The target was a bacterial DUF2442 domain-containing protein.

Target sequence: MYYEIVEAKYLKNYLVEVKFQDGKSGIVNLEEYKNKGGVFSKFNDPGFFKNVKLNKEFGVLTWDGEIDIAPETIYSLAIGEPLPDWMQKDVGNEVA

Starting nanobody, numbered sequentially along the chain: EVQLVESGGRLVRTGGSLRLSCAASGSISGIRVVGWFRQAPGKEREVVALIDIIGGIASHADFVKGRFTISRDNAKNTVYLQMNSLKPEDTAVYYCAAKNVFEPFGYWGQGTQVTVSS

Structure prediction before any mutation:
């Protein structure tokens, strides 16, 4: 899928550099996620957030194998394109 | 090649405000992230603020939180640092730097001196 992440690098604070399957790249700011509650409250620890990894099997950003964010959401935030209509449901998910 | 030119550094009193400018020229299509860095005498250079000039996403160091704001004007190929509530510890040479994603900062300006008096 075009929104799958193929390369990711922590930059600073809550910024992550990303490259997608379609060849586009960008920077996402995920600071607001620290306020979403649940597992995302762990983002209030900058040391935890800094350990972001790319799960290459699924093309998603992951933290401790415990948290990910829908790659379509990362694509929209980093590239600035609106989500397609079928993705306008809340796609920000925890992974158990 | 990219050229970065800082301007706007001067002497200001504690509590004052100042706006720095970083004008970019040359092959600027290859840059994505612009940052303001500073270095005081005898100290290591440190990041002050970063901005993604395409997406507009910005980040600020904790020690300038709420006082400094990075911004861009892409029509002028210029990035700004608005500095409010200046303190003597903000005295430093301020540098503009640029990079593409996934690269280190490879383009640097010559710096502009900011001096904050008591």
């Amino acid at each position: 899928m075009y929104y799958e992440i193929v390369e990711a690098k922590y930059l600073k604070n809550y910024l992550v550099e990303v490259k997608f399957q379609d060849g586009k790249s960008g920077i996402v700011n995920l600071e607001e996620y620290k306020n979403k509650g649940g597992v995302f409250s762990k983002f209030n620890d900058p040391g935890f957030f800094k350990n972001v990894k790319l799960n290459k099997e699924f093309g998603v950003l992951t933290w401790d194998g415990e948290i990910d964010i829908a790659p379509e959401t990362i694509y929209s935030l980093a590239i600035g394109e609106p989500l397609p209509d079928w993705m306008q449901k809340d796609v920000g998910n925890e992974v158990a | 090649e990219v050229q970065l030119v800082e301007s706007g550094g001067r002497l200001v009193r504690t509590g004052g405000s100042l706006r720095l400018s970083c004008a970019a020229s040359g092959s600027i299509s290859g840059i994505r992230v612009v940052g303001w860095f500073r270095q005081a005498p005898g100290k290591e250079r440190e990041v002050v603020a970063l901005i993604d000039i395409i997406g507009g996403i910005a980040s600020h160091a904790d020690f300038v939180k709420g006082r400094f704001t990075i911004s861009r004007d892409n029509a002028k190929n210029t990035v700004y640092l608005q500095m409010n509530s200046l303190k003597p510890e903000d005295t430093a040479v301020y540098y503009c730097a640029a990079k593409n994603v996934f690269e280190p900062f490879g383009y640097w300006g010559q710096g502009t001196q900011v001096t904050v008096s008591s």

All structures and binding effects here were computed rather than measured, and may be mistaken.

The first design paired D52I with S59R, both in the binder's CDR2, and its predicted affinity stood below that of the starting sequence, which remained the current lead. D52 had rested against target I27, while S59 had hydrogen-bonded to target N13 and touched L15. The variant could not be placed reliably on the target, and the effects of the two swaps could not be separated.

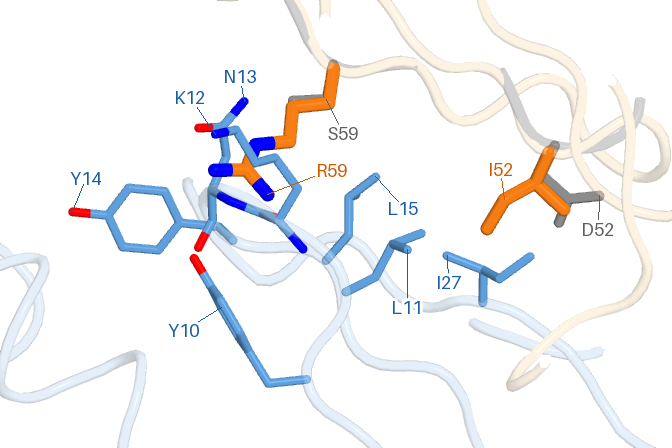
D52I and S59R overlaid on the earlier pose, with old side chains in gray, new ones in orange and target residues, including N13, L15 and I27, in blue. The close-ups each come from a single predicted structure, whose polar contacts are dashed; only those that persist from model to model count as bonds in the text.

Per the model, D52F together with V101H in CDR3 probably impaired recognition of the target severely. Both original residues had leaned on target I27, and no dependable binding mode emerged without them. The rings may have crowded that isoleucine, though neither swap could be blamed alone.

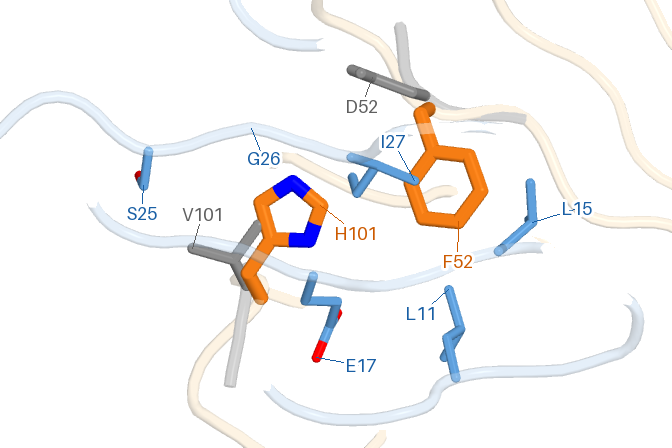
D52F and V101H overlaid on the earlier pose near target L15, E17 and I27.

Predicted binding after F102K in CDR3 was, tentatively, much reduced. F102 had lain across target strand residues E7, A8, K9, E17, V18 and K19, with a backbone hydrogen bond to E17. Lysine gave no settled complex despite the nearby glutamates, suggesting that the flat ring mattered more than a complementary charge.

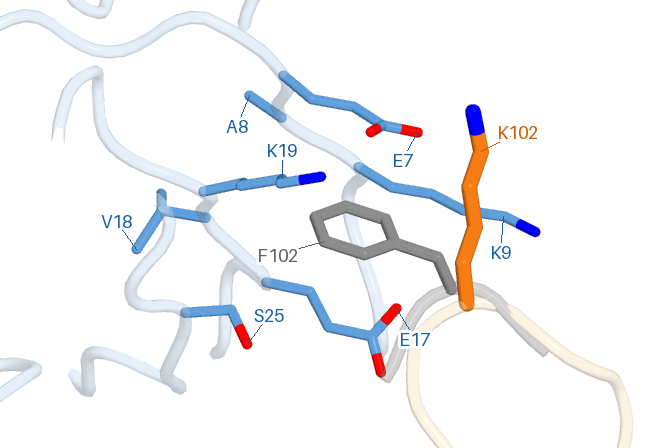
F102K superimposed on the earlier pose beside target E7, K9, E17 and K19.

With the opposite charge, F102E, modelled binding appeared greatly diminished. Glutamate might in principle have paired with target K9 or K19, but its placement stayed uncertain. Those lysines have long hydrocarbon stems, which probably offered the phenyl ring a nonpolar surface.

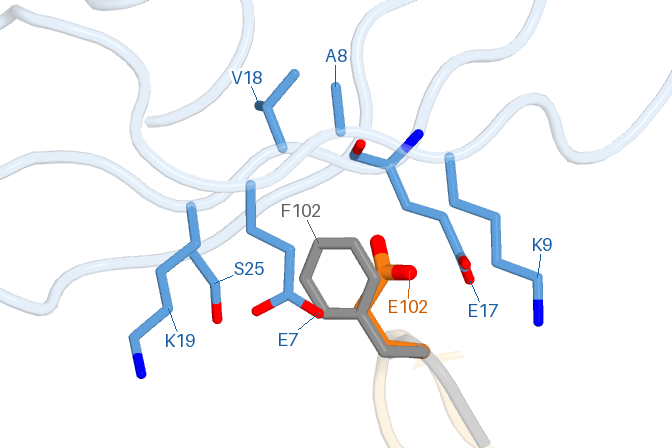
F102E laid onto the earlier pose among target K9, E17 and K19.

Predicted affinity after S59H fell below that of the current lead. The serine's hydrogen bond to target N13 may have been hard for a rigid imidazole to reproduce, but without a trustworthy structure the cause remained open.

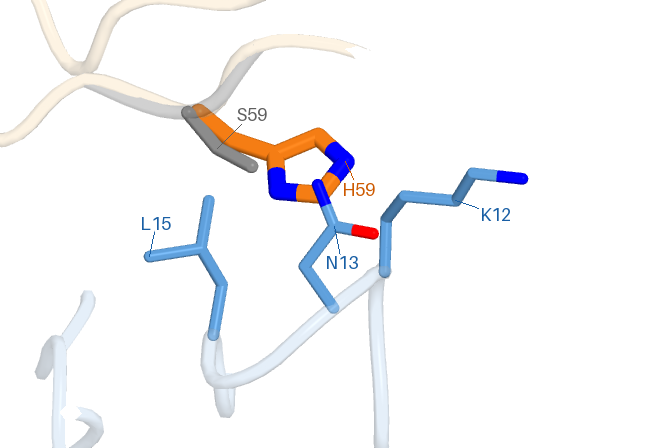
S59H overlaid on the earlier pose next to target K12, N13 and L15.

The model indicated that F102N probably weakened recognition greatly. No clear bound arrangement was found. Asparagine is neutral, so charge alone could not account for the losses at this position; a small polar amide presumably could not cover the target strands as phenylalanine had.

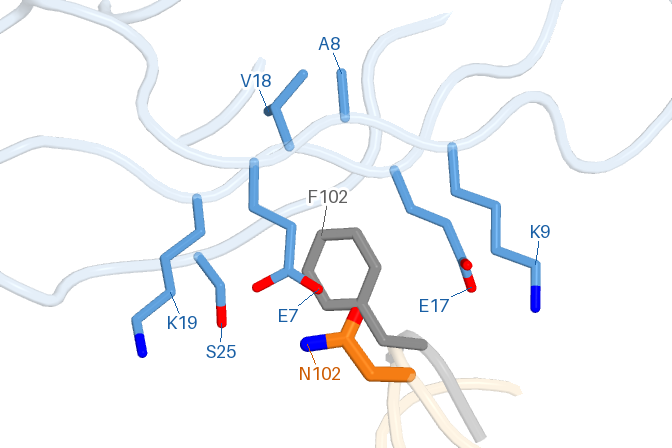
F102N superimposed on the earlier pose over target A8, K9, E17 and V18.

After L50Q in CDR2, binding was provisionally predicted to be far weaker. L50 had nestled against target L11 and K12, and the glutamine design had no reliable pose. A polar amide was probably a poor substitute in a contact between leucines.

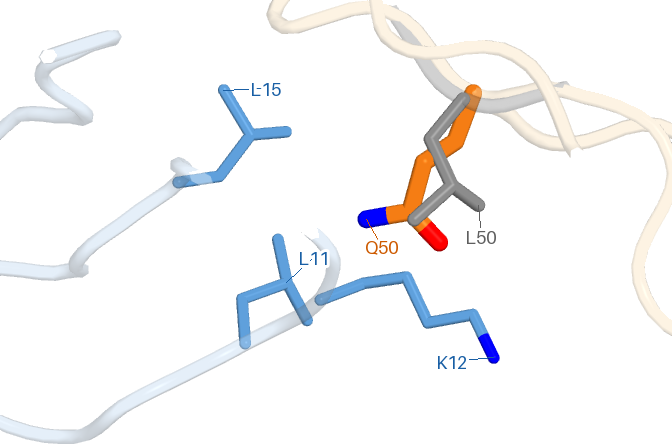
L50Q laid onto the earlier pose beside target L11, K12 and L15.

In the presence of F102Y, computed binding appeared sharply diminished. Tyrosine kept the ring and added only a hydroxyl, yet the complex became uncertain. The site around target A8 and V18 may have lacked room for that group, or a hydrogen-bond partner for it.

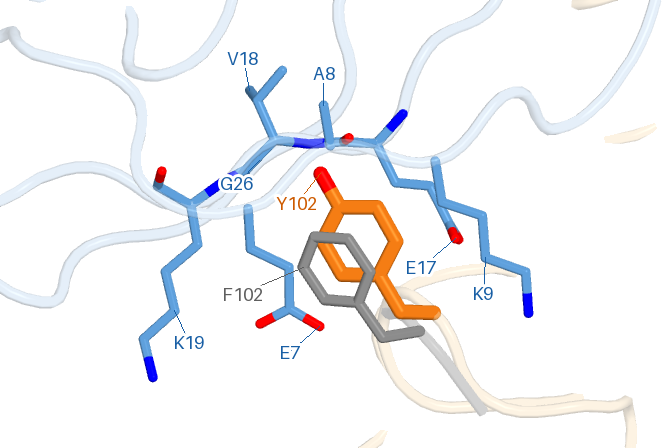
F102Y overlaid on the earlier pose near target A8, K9, V18 and K19.

Expected affinity after D52Y stood far below that of the current lead. Aspartate had fitted against target I27, whereas tyrosine yielded no convincing placement. Every design with a bulkier, more hydrophobic residue here had lost ground, consistent with limited space or a need for the carboxylate.

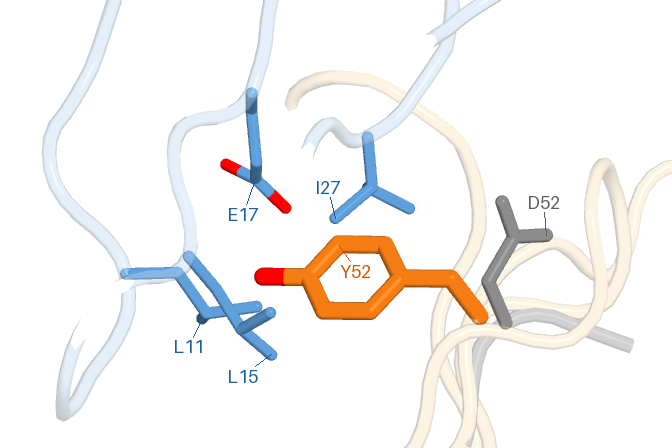
D52Y superimposed on the earlier pose among target L11, L15, E17 and I27.

Per the model, I57Y in CDR2 probably left recognition intact. I57 had touched target N29; tyrosine also reached I27, V28 and L77, hydrogen-bonding to the L77 backbone, and binder V101 picked up target E17. However, binder V33 left target I27, and binder A58 lost its backbone hydrogen bond to target N29. Gains and losses may have cancelled, and the swap was not kept.

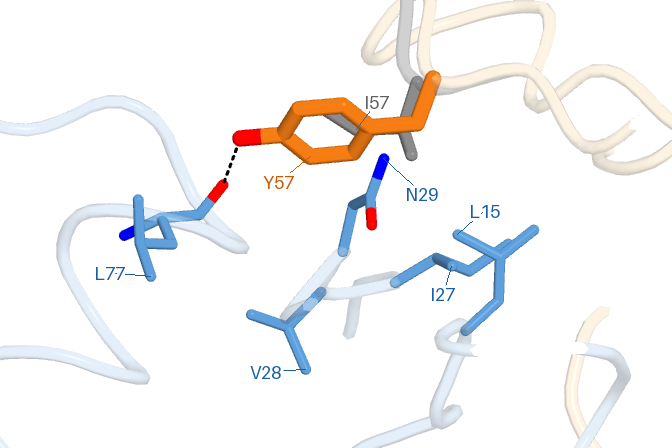
I57Y with target I27, V28, N29 and L77.

Predicted binding after S59W was tentatively unchanged. Tryptophan spread over target K12, N13 and L15, but the serine's hydrogen bond to N13 disappeared, as did that between binder A58 and target N29. Broader packing perhaps compensated in a way histidine had not. The starting sequence remained the current lead.

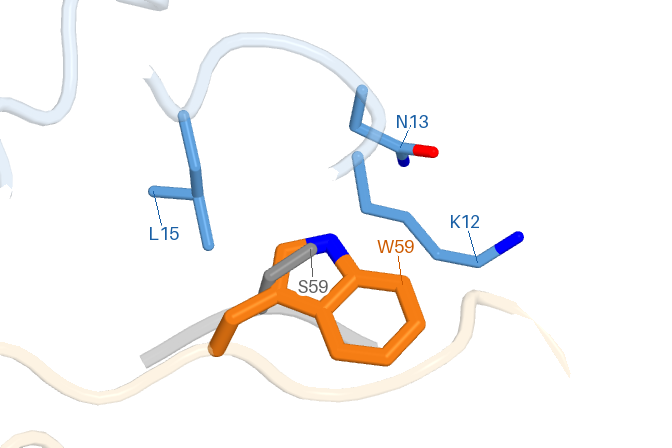
S59W with target K12, N13 and L15.

With V101I, modelled binding appeared enhanced. Valine had contacted target I27, while the longer isoleucine lay against E17, S25 and G26. Binder F102 gained a backbone hydrogen bond to target K9, although binder V33 lost touch with I27. The extra carbon may have seated CDR3 more snugly, and this design became the current lead.

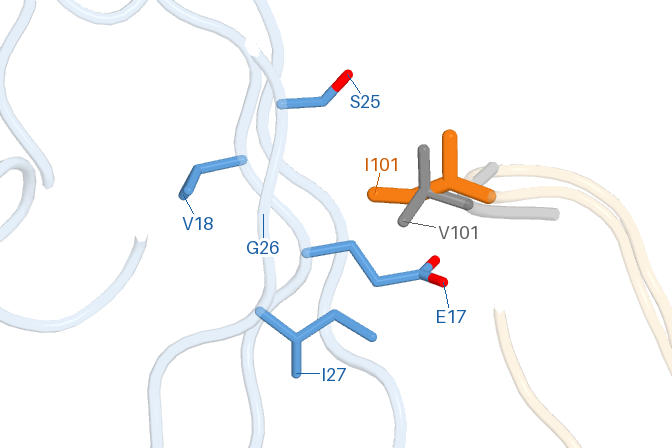
V101I with target E17, S25, G26 and I27.

When F102E was repeated on this background, predicted affinity stood far below that of the current lead. F102 had retained its packing and now made backbone hydrogen bonds to target K9 and E17. Glutamate again gave no dependable complex, so I101 apparently could not make up for the missing ring.

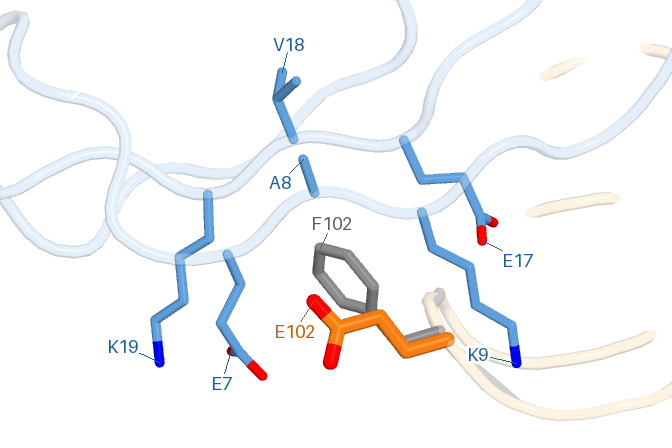
F102E overlaid on the earlier pose beside target E7, K9, E17 and K19.

According to the model, I57V combined with S59T probably enhanced recognition. In the current lead, I57 had only grazed target L15, I27 and N29, whereas valine packed against L15 and N29. Threonine preserved the hydrogen bond to target N13 and the L15 contact. In the binder framework, H60 gained a backbone hydrogen bond to N13 and V47 parted from target K12. Trimming one side chain while keeping the other's hydroxyl may have let CDR2 settle closer. Both swaps were carried forward, their separate contributions unknown.

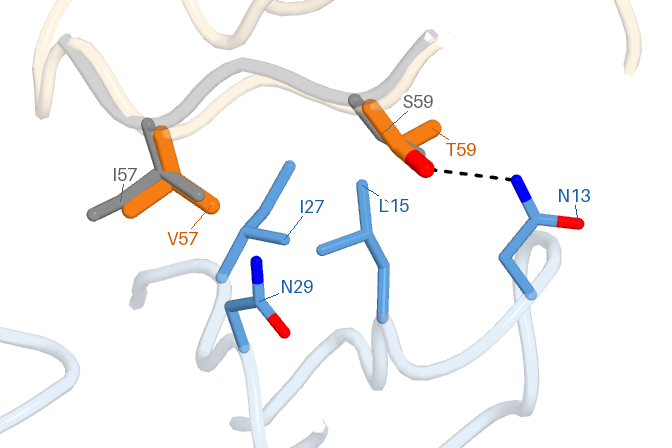
I57V and S59T with target N13, L15, I27 and N29.

Binding after F102H was, as a tentative prediction, greatly reduced. The phenylalanine's broad contact with the target strands gave way to an unresolved pose. Histidine is flat and aromatic but smaller and more polar, which suggested that this site needed a nonpolar ring.

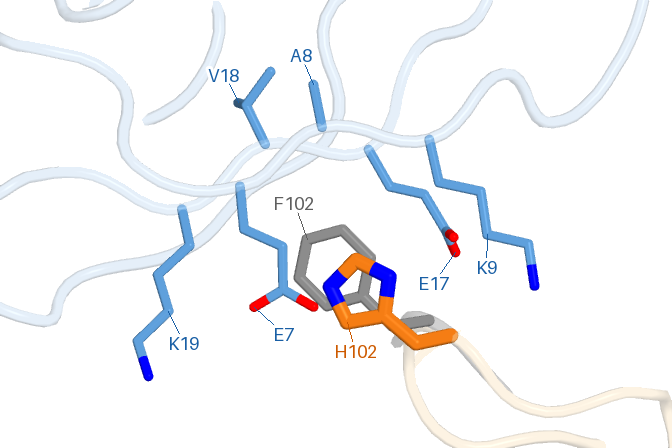
F102H laid onto the earlier pose over target A8, K9, E17 and V18.

In the presence of the reversal I101V, computed binding appeared unaffected. Valine kept contact with target E17 and exchanged S25 and G26 for I27. Isoleucine's earlier advantage may therefore have depended on the CDR2 sequence, though the contacts did not show why. I101 was retained.

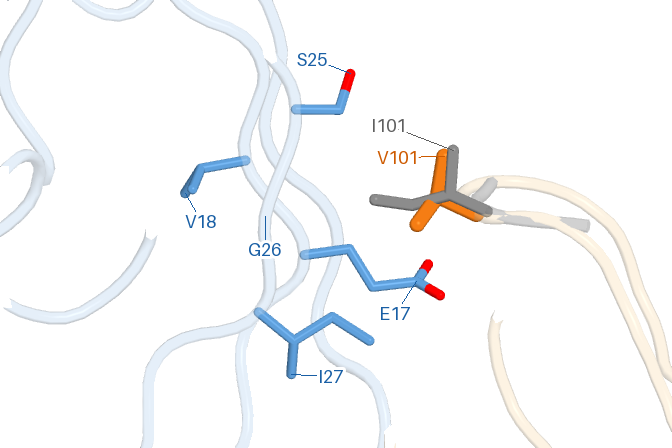
I101V with target E17, S25, G26 and I27.

Predicted affinity after K99M in CDR3 dropped far below that of the current lead. K99 had formed a salt bridge with target E17. Methionine, similar in length but uncharged, left the binder without a credible placement, pointing to the positive charge as the important feature.

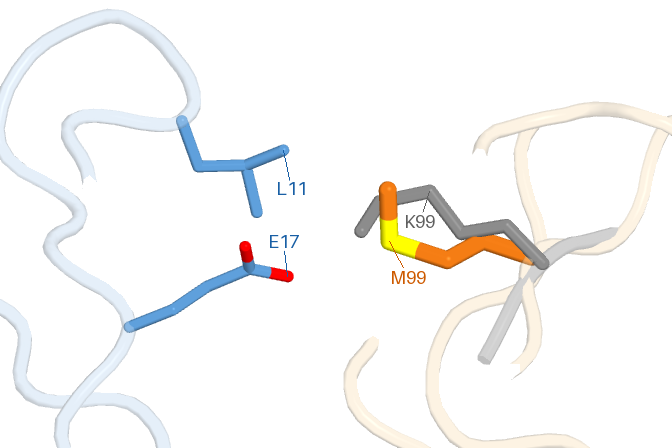
K99M superimposed on the earlier pose near target L11 and E17.

Per the model, V33I in CDR1 probably left recognition as it was. Valine had touched target L11, while isoleucine met I27. Binder R32 and I101 also reached I27, and binder T59 reached target K12, but F102 lost its backbone hydrogen bond to target K9. The added packing seemed to bring no net benefit, and V33 stayed.

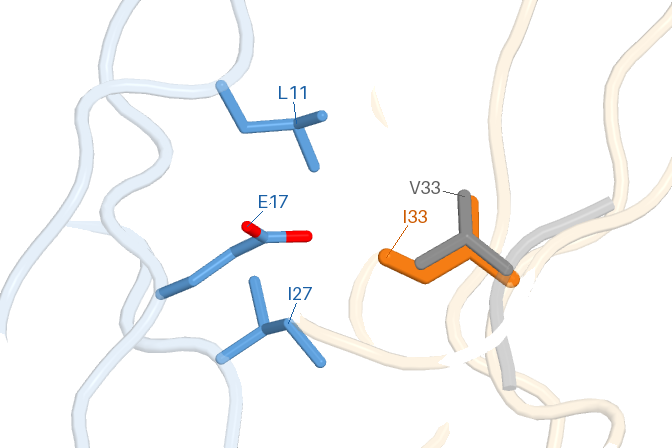
V33I with target L11, E17 and I27.

Predicted binding after N100E in CDR3 was tentatively improved, and the swap was kept. Neither asparagine nor glutamate made a lasting contact with the target. Elsewhere, binder T59 gained target K12 and binder V57 lost target L15. These shifts did not explain the result; an effect on loop shape or long-range electrostatics was possible.

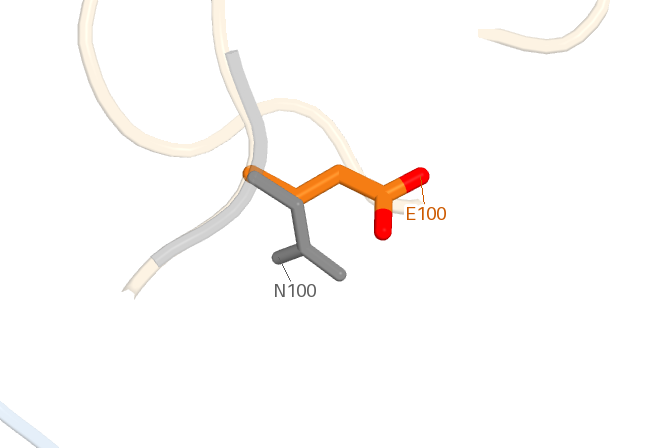
N100E, with no target residue near enough to be drawn.

The best design overall carried I57V, S59T, N100E and V101I. It was predicted to bind far better than the start, with a confidently modelled interface.

Final sequence: EVQLVESGGRLVRTGGSLRLSCAASGSISGIRVVGWFRQAPGKEREVVALIDIIGGVATHADFVKGRFTISRDNAKNTVYLQMNSLKPEDTAVYYCAAKEIFEPFGYWGQGTQVTVSS

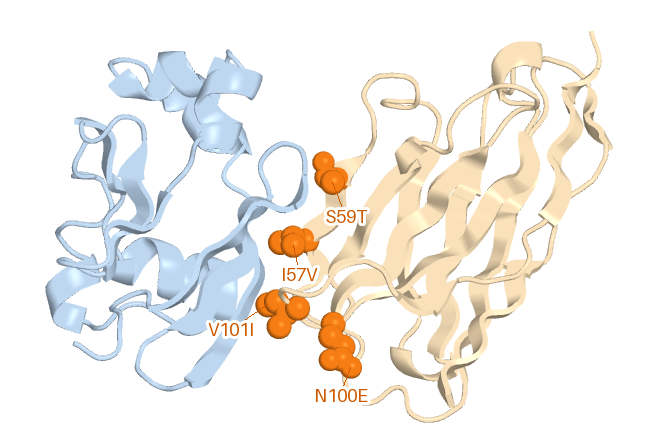
The whole final complex, with the target in pale blue, the binder in pale orange and side chains that differ from the start as orange spheres.

The predictions favored a binder anchored by phenylalanine at 102, lying across target E7 to K9 and E17 to K19, by a positive lysine at 99 paired with target E17, and by a nonpolar leucine at 50 against target L11 and K12. Around these, they favored modest side chains: isoleucine at 101, with valine comparable once CDR2 had changed; aspartate at 52 beside target I27; and valine at 57 together with threonine at 59, hydrogen-bonded to target N13. Glutamate was preferred at 100 for unclear reasons. The final model also linked binder R32 to the target S25 backbone and binder K65 to target E31, though neither position was varied.

The predictions argued against charged or polar replacements at binder 102, even tyrosine, and against removing the charge at 99, a polar amide at 50, large rings at 52 or histidine at 59. Extra bulk from I33, Y57 or W59 was tolerated, but touching more of the target did not by itself raise predicted affinity.